Student: The target is a cysteine methyltransferase, with this sequence: MSAVDAEEYVERVLACVEQIPPGRVSTYGAIAAVIGGGPRQVGSVMAHHGGPVPWWRVVRADGSLPPSHDGRATAHYDDEGTPYNSNGRVQMREAFWDPAEPDD

The starting binder is a nanobody: QVQLAESGGGLVQAGGSLRLSCAASGRTDSVNFMGWFRQAPGKERDFVAGINIRTGKIYYADSVKGRFTITRDNYKNTLYLQMDSLKPEDTAVYYCKGVLKSEDGSSSYAVWGQGTLVTVSS

In silico complex, binder last:
Amino acid sequence: MSAVDAEEYVERVLACVEQIPPGRVSTYGAIAAVIGGGPRQVGSVMAHHGGPVPWWRVVRADGSLPPSHDGRATAHYDDEGTPYNSNGRVQMREAFWDPAEPDD
Amino acid sequence: QVQLAESGGGLVQAGGSLRLSCAASGRTDSVNFMGWFRQAPGKERDFVAGINIRTGKIYYADSVKGRFTITRDNYKNTLYLQMDSLKPEDTAVYYCKGVLKSEDGSSSYAVWGQGTLVTVSS
């Protein structure tokens, strides 16, 4: 796999994340289903390149973020009206947004 | 508990304007966010605009930025959506969303209004 393909993959992941609307979240697996690769590969992109994008809108299937985020995500959720449980997990039944069916 | 009541929907010609209202009643001091979503036939419910009640921070979807304006009457606990330069693509049922924090502030949950239909004819 060439360095150009790796850079293109990163850009595609970040562009997908930027499409997630306020108040909604997607999962590493759902993004991988659209972009390719796997949820761990999407997670690696987010860990290394995700700072400038709305990283709090990408969660695990259970609504949790990786531990490295310090819980600062709840302030963003309060700002955007994203509901969450007392353990800080996003309420996925309410908030999940499927990147395979984006708004036109 | 909080109840949301939308009003102001209707039929309007393209280029026209409407103002939607969302009145919140009940335990309104627990409402931390209010906003508008819309659902066109066969589509998911999409974000339109919202406000963080505590900070006053406002967000707009790109598709409505510059045409729609959120305002709030703190005394009446009412959120308004002024919709100008309406397009047929804005046709949808518009829902008010409130997000309430739990008493200890550790969690939040959404409540929705019943929806109000906006139809924009060409």
């Amino acid at each position: 796999m060439s360095a150009v393909d790796a850079e293109e993959y990163v850009e595609r992941v970040l562009a997908c994340v930027e499409q997630i609307p306020p108040g909604r979240v997607s999962t590493y697996g759902a993004i991988a289903a659209v972009i390719g690769g796997g949820p761990r590969q999407v997670g690696s992109v987010m860990a290394h390149h995700g700072g400038p994008v709305p990283w709090w809108r990408v969660v695990r299937a259970d609504g949790s973020l990786p531990p490295s985020h310090d819980g600062r995500a709840t302030a963003h959720y309060d700002d955007e009206g994203t509901p969450y449980n007392s353990n800080g997990r996003v309420q996925m039944r309410e908030a999940f947004w499927d990147p395979a069916e984006p708004d036109d | 508990q909080v109840q949301l009541a939308e009003s102001g929907g209707g039929l309007v010609q393209a280029g026209g304007s409407l103002r939607l209202s969302c009145a919140a009643s009940g335990r309104t001091d627990s409402v931390n966010f209010m906003g508008w979503f819309r659902q066109a036939p066969g589509k998911e419910r999409d974000f339109v605009a919202g406000i963080n009640i505590r900070t006053g921070k406002i967000y707009y979807a790109d598709s409505v930025k510059g045409r729609f304006t959120i305002t709030r009457d703190n005394y009446k606990n009412t959120l308004y959506l002024q919709m100008d330069s309406l397009k047929p693509e804005d046709t949808a049922v518009y829902y008010c969303k409130g997000v309430l924090k739990s008493e200890d502030g550790s969690s939040s949950y959404a409540v929705w209004g019943q929806g109000t239909l906006v139809t924009v004819s060409s």

Tutor: Every structure and outcome here is a computed prediction, and none has been measured.

Student: Numbering sequentially along each chain, binder Gly105 in CDR3 only grazes target Tyr84. Is Gly105Trp a stronger binder, a weaker binder, or no different?

Tutor: A much weaker binder, by prediction, with no reliable placement on the target. Losing so faint a contact hardly explains that. The loop may need glycine's flexibility, or have no room for tryptophan.

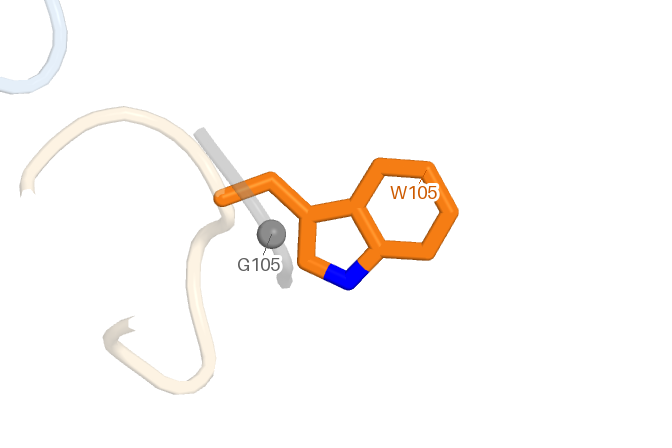
Gly105Trp laid onto the reference pose, with the old side chain gray and the new one orange; target residues, blue in these close-ups, are too distant to appear. Dashes in these pictures mark polar contacts in a single prediction; the text counts only contacts that most of the models share.

Student: Binder Asn32 in CDR1 just brushes target Asp78. How does Asn32Gln affect affinity?

Tutor: Predicted affinity decreases, and the position of the binder becomes uncertain. Glutamine offers the same amide on a longer side chain, and the contacts do not reveal why that matters.

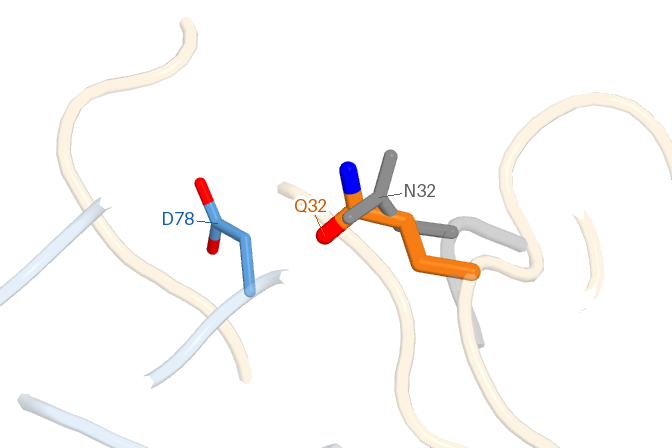
Asn32Gln with target Asp78.

Student: Binder Ala110 in CDR3 rests against target Glu94. Which way does Ala110Arg move binding?

Tutor: Sharply downward in the prediction, with no trustworthy complex. A positive charge beside a glutamate looks attractive, but arginine is far larger than alanine and probably does not fit.

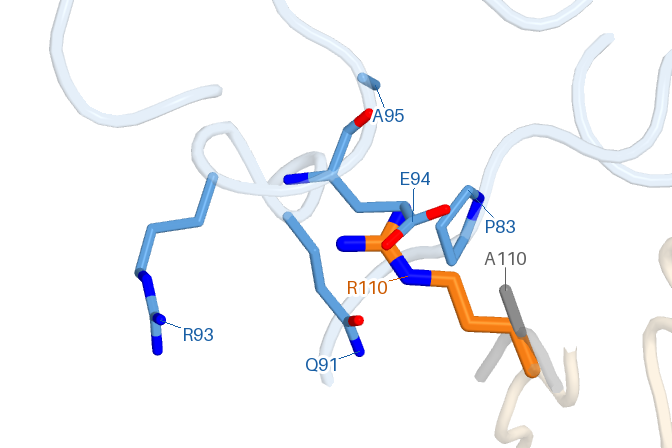
Ala110Arg laid onto the reference pose, near target Pro83, Gln91 and Glu94.

Student: In CDR2, binder Asn52 lies against target Asp79 and hydrogen-bonds to it. Is Asn52Arg a favourable change?

Tutor: No, it is predicted to be strongly unfavourable, and no convincing binding arrangement emerges. Asparagine already reaches Asp79, so a much longer side chain may overshoot and crowd the target's surface.

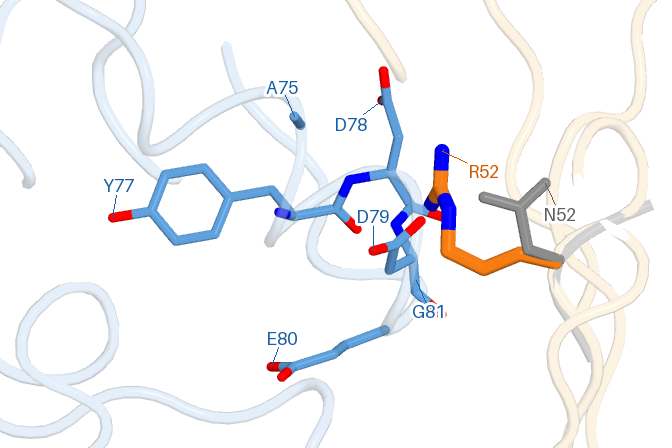
Asn52Arg laid onto the reference pose, near target Asp78, Asp79 and Glu80.

Student: Binder Ser108 in CDR3 sits against target Tyr84, hydrogen-bonding to its backbone through both main chain and side chain. Its backbone also bonds to target Gln91. Suppose we introduce Ser108Tyr?

Tutor: Binding is expected to weaken greatly, and the binder finds no dependable position. Backbone pairing needs the chains close together. A ring likely forces them apart, and its hydroxyl is too far out to replace serine's.

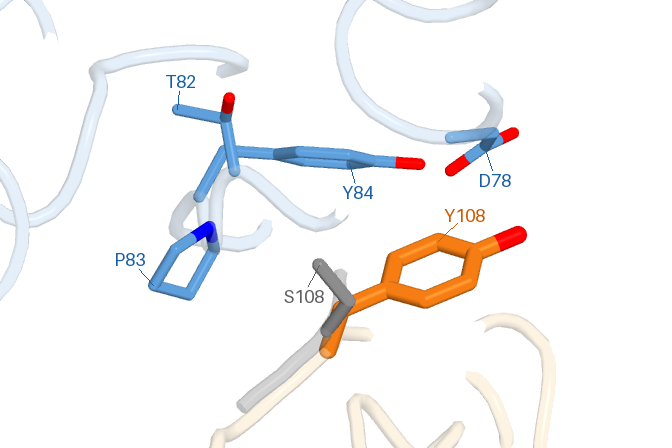
Ser108Tyr laid onto the reference pose, near target Thr82, Pro83 and Tyr84.

Student: Next door, binder Ser107 touches target Asn85 and Ser86. Does Ser107Tyr improve, impair or maintain binding?

Tutor: It likely maintains it, according to the prediction. The tyrosine lies against Asn85 and gives up Ser86. This position seems to have room for a ring without profiting from it, so the starting design remains the reference.

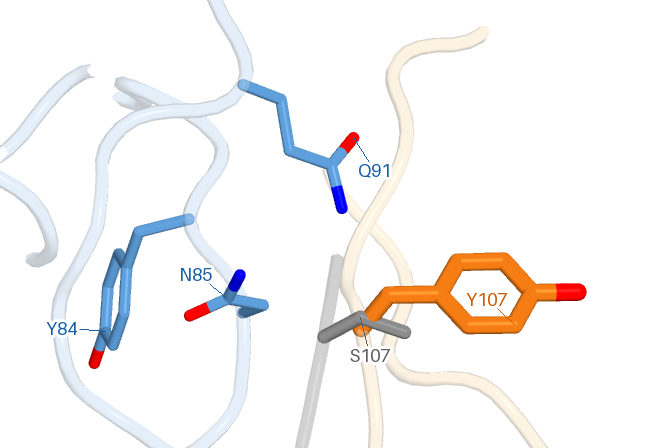
Ser107Tyr near target Tyr84, Asn85 and Gln91, with the earlier binder laid onto the new pose.

Student: Binder Tyr59 in CDR2 leans on target Asp79 and Glu80. Where does Tyr59Phe fall: stronger, weaker or unchanged?

Tutor: Stronger, as modelled, and this candidate becomes the reference. The ring still meets Asp79, though it no longer packs against Glu80. The hydroxyl had no hydrogen bond to the target and may have been dispensable, but the contacts do not explain the gain.

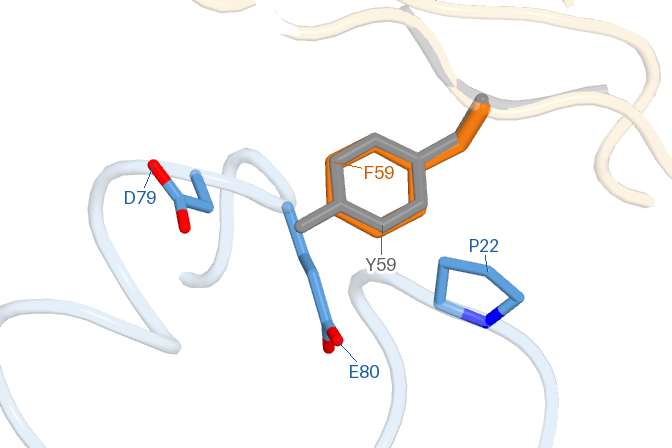
Tyr59Phe with target Pro22, Asp79 and Glu80.

Student: Back at binder Ala110, which lies against target Glu94, what is the effect of Ala110His on affinity?

Tutor: Computed affinity drops steeply, and the complex cannot be placed with confidence. Histidine is mostly uncharged yet fares like arginine, which suggests that bulk is the shared problem.

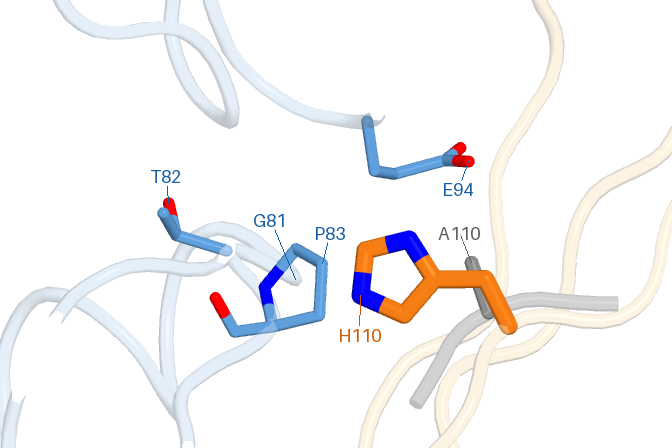
Ala110His laid onto the reference pose, near target Pro83 and Glu94.

Student: Binder Asn52 has its hydrogen bond and close contact with target Asp79. In which direction does Asn52Ser take binding?

Tutor: Upward in the prediction, so it joins Phe59 in the reference. Serine keeps both interactions, and binder Thr55 now also touches and hydrogen-bonds to Asp79. Binder Ser108 gains packing against target Tyr84 too. In exchange, binder Phe33 leaves Asp79, and salt bridges disappear from binder Lys57 to Asp79 and from binder Glu44 to target Arg24. The shorter side chain plausibly lets CDR2 settle around Asp79, which fits the trouble with arginine here.

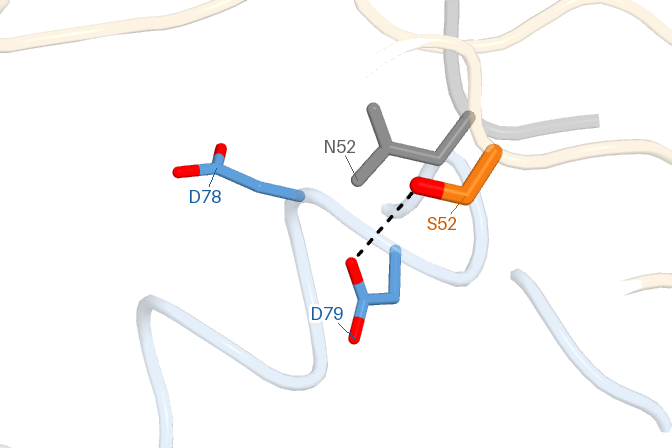
Asn52Ser with target Asp78 and Asp79.

Student: Binder Phe33 in CDR1 now covers target Glu80 and Gly81. Would Phe33Arg be favourable?

Tutor: No, the prediction is very unfavourable, with no credible docked structure. Although the surface is acidic, glycine leaves a stretch of backbone exposed, and a flat ring probably covers that better than a flexible, charged chain.

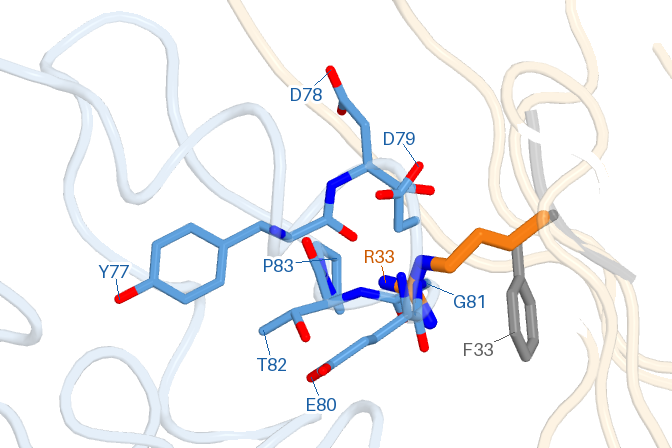
Phe33Arg laid onto the reference pose, near target Asp79, Glu80 and Gly81.

Student: What would happen if that same binder Phe33, over target Glu80 and Gly81, underwent the mutation Phe33Tyr?

Tutor: Binding is expected to improve, and Tyr33 is carried forward with Ser52 and Phe59. The ring keeps both contacts, and binder Lys57 regains its salt bridge to target Asp79. Tyrosine may suit these polar surroundings while preserving the flat shape, although its hydroxyl shows no hydrogen bond to the target.

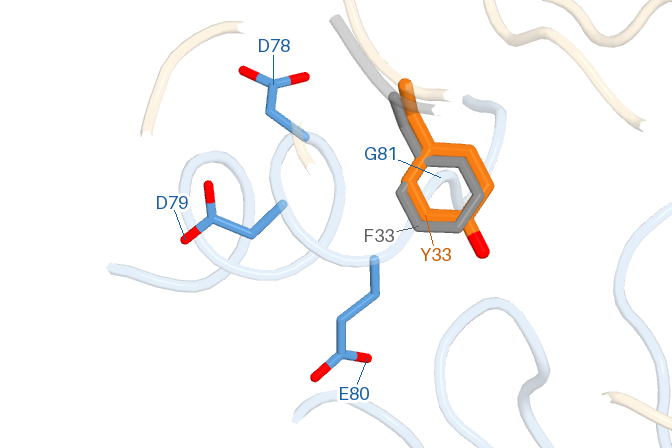
Phe33Tyr with target Asp79, Glu80 and Gly81.

Student: In this reference, binder Ser108 still hydrogen-bonds to target Tyr84 and Gln91. What is your estimate for Ser108Tyr on this background?

Tutor: It is predicted to impair binding severely, again leaving the complex unresolved. The mutations in CDR1 and CDR2 apparently make no more room where CDR3 meets the target's backbone.

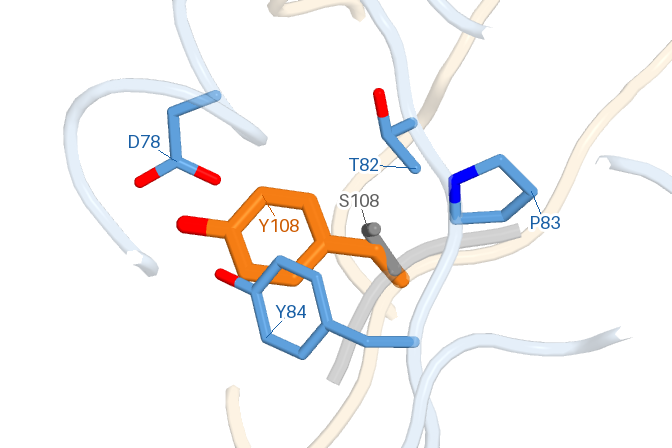
Ser108Tyr laid onto the current reference pose, near target Thr82, Pro83 and Tyr84.

Student: Binder Lys97, at the base of CDR3, hydrogen-bonds to the backbone of target Gly81. Is Lys97His stronger, weaker or the same?

Tutor: Far weaker, as computed, with no reliable binding position. Histidine probably cannot reach the backbone carbonyl that lysine's long chain does. It also gives up most of a positive charge facing an acidic target.

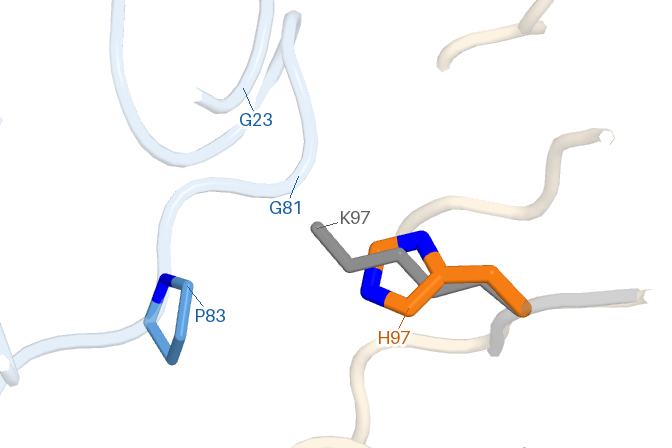
Lys97His laid onto the reference pose, near target Gly23, Gly81 and Pro83.

Student: Binder Tyr33 lies across target Glu80 and Gly81. How does affinity respond to Tyr33Asp?

Tutor: Predicted affinity falls a long way, and no well-defined complex remains. Aspartate removes the ring and brings negative charge toward target Asp78, Asp79 and Glu80. Since arginine also fares badly, the lost ring is likely the common cause, with repulsion perhaps adding to it.

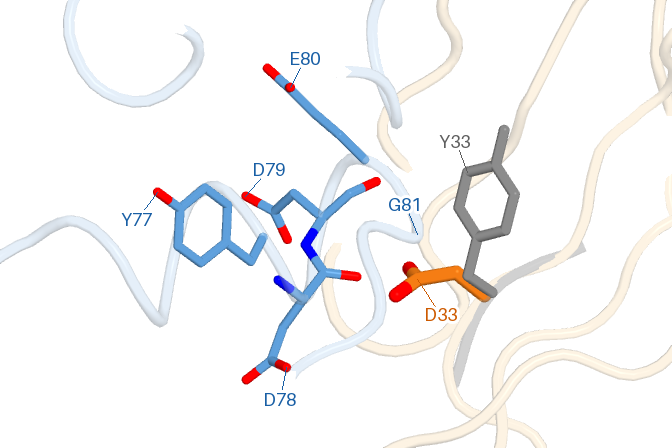
Tyr33Asp laid onto the reference pose, near target Asp79, Glu80 and Gly81.

Student: Binder Asn32 has only a glancing contact with target Asp78. Does Asn32His shift binding either way?

Tutor: No clear shift is predicted, so the reference keeps asparagine. Histidine packs more fully against Asp78, but added contact need not bring a benefit. The contacts leave open why it is tolerated when glutamine is not.

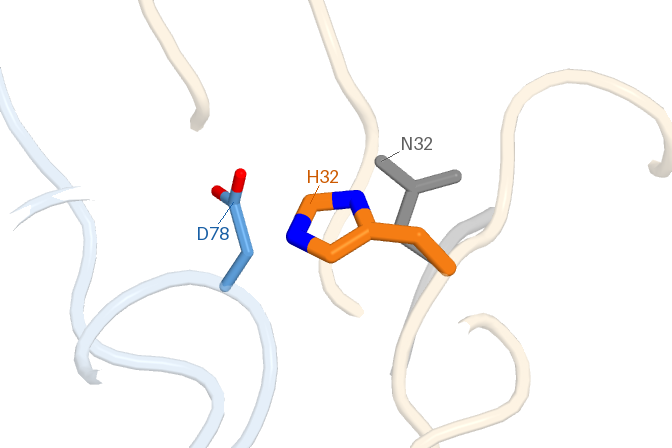
Asn32His with target Asp78.

Student: Binder Ser108 nestles against target Tyr84, with hydrogen bonds to that residue and to Gln91. Is Ser108Leu favourable?

Tutor: No, it is highly unfavourable in the prediction, and the binder has no convincing place to sit. Leucine is smaller than tyrosine, but it still adds bulk and cannot make serine's side-chain hydrogen bond. Both mutations point to a tight, polar site.

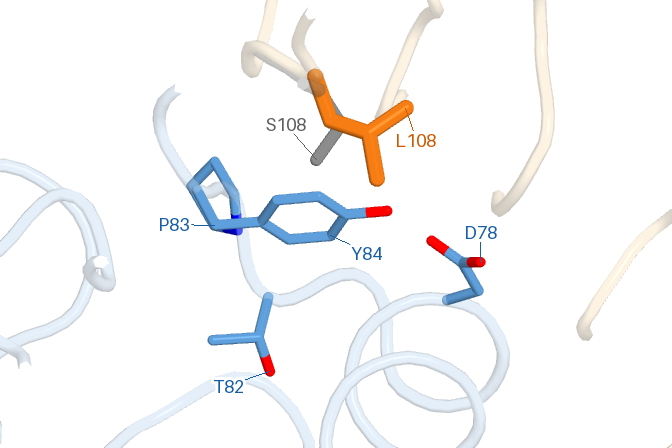
Ser108Leu laid onto the reference pose, near target Thr82, Pro83 and Tyr84.

Student: Binder Tyr109 in CDR3 only skims target Pro83 and Gln91. Suppose it is replaced through Tyr109Pro?

Tutor: Binding is expected to weaken drastically, with no trustworthy complex. Those faint contacts seem too little to account for it. Proline restricts the backbone and lacks an amide hydrogen, so it may distort the segment that presents neighbouring Ser108. The tyrosine ring could also be supporting the loop itself.

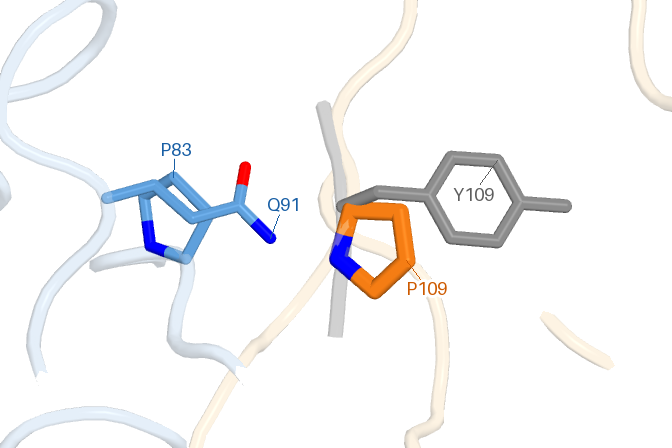
Tyr109Pro laid onto the reference pose, near target Pro83 and Gln91.

Student: In the current reference, binder Phe59 contacts target Pro22, Asp79 and Glu80. Would Phe59Ile improve, impair or maintain binding?

Tutor: It likely impairs it, going by the prediction. Isoleucine only grazes those residues. Binder Ser52 also loses its hydrogen bond and packing with Asp79, and binder Phe47 comes away from target Pro21. Being hydrophobic is apparently not enough: the breadth and reach of a ring seem to hold this part of the interface together.

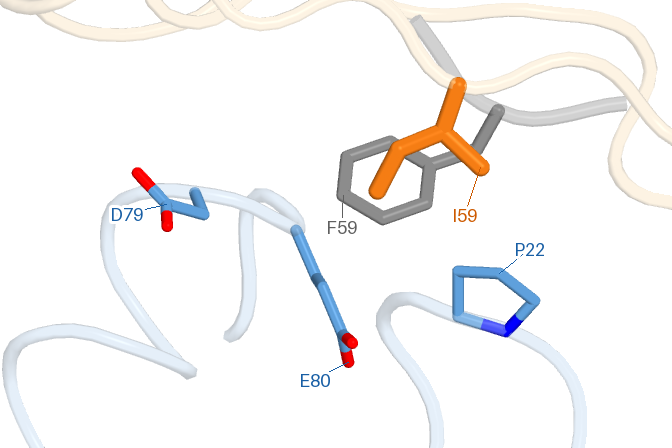
Phe59Ile with target Pro22, Asp79 and Glu80.

Student: Binder Ala110 still sits against target Glu94. Does Ala110Lys make a stronger binder, a weaker one, or no difference?

Tutor: A much weaker one, as modelled. Lysine does pack against Glu94 and forms a salt bridge with it, but binder Trp112, in the framework, loses its hydrogen bond to that same glutamate. A new salt bridge can thus come at the cost of an existing interaction. Together with arginine and histidine, this suggests that the position needs to stay small.

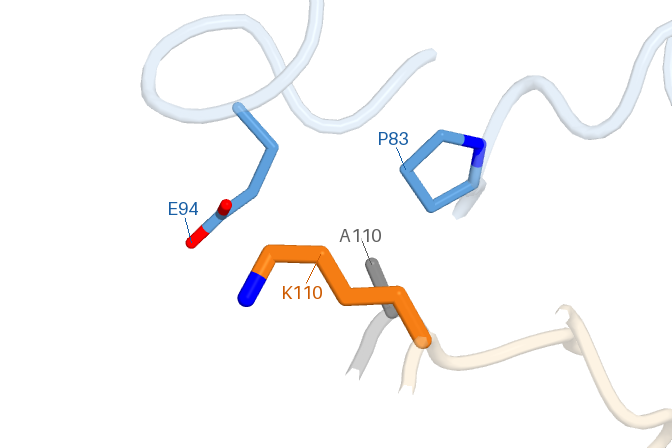
Ala110Lys with target Pro83 and Glu94.

Student: Which design comes out best overall?

Tutor: The one carrying Phe33Tyr, Asn52Ser and Tyr59Phe. It is predicted to bind far better than the starting design, and its interface is modelled with confidence. Its sequence is: QVQLAESGGGLVQAGGSLRLSCAASGRTDSVNYMGWFRQAPGKERDFVAGISIRTGKIFYADSVKGRFTITRDNYKNTLYLQMDSLKPEDTAVYYCKGVLKSEDGSSSYAVWGQGTLVTVSS

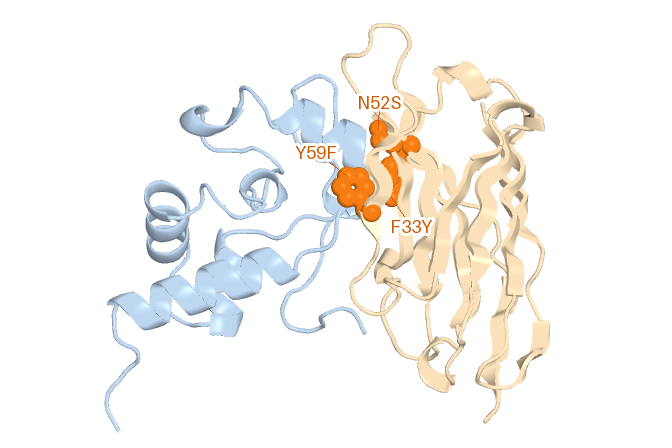
The whole final complex, with the target pale blue, the binder pale orange and the side chains that differ from the start as orange spheres.

Student: What does this target want from a binder?

Tutor: The predictions favor a close fit around the target's loop and helix residues from Asp78 to Ser86. On the binder, that means an aromatic ring at 33 over target Glu80 and Gly81, preferably tyrosine, and phenylalanine at 59 against target Pro22, Asp79 and Glu80. Position 52 does best with a small hydrogen-bonding serine, which shares Asp79 with binder Thr55 and Lys57.

In the binder's CDR3, they favor keeping Lys97 to reach the backbone of target Gly81, Ser108 to pair with target Tyr84, and Ala110 beside target Glu94, where binder Trp112 makes its hydrogen bond. Binder Lys101 forms a salt bridge with target Asp78, and framework Phe47 rests on target Pro21 and Pro22, though no candidate tests either. Histidine at 32 and tyrosine at 107 are tolerated without predicted gain.

The predictions argue against bulk at binder positions 52, 105, 108 and 110, removing the rings at 33 and 59, glutamine at 32 and proline at 109. They also discourage adding positive charge simply because the surface is acidic: every new arginine or lysine tried is predicted to do much worse, while the gains come from modest changes that keep a ring or a hydrogen bond in place.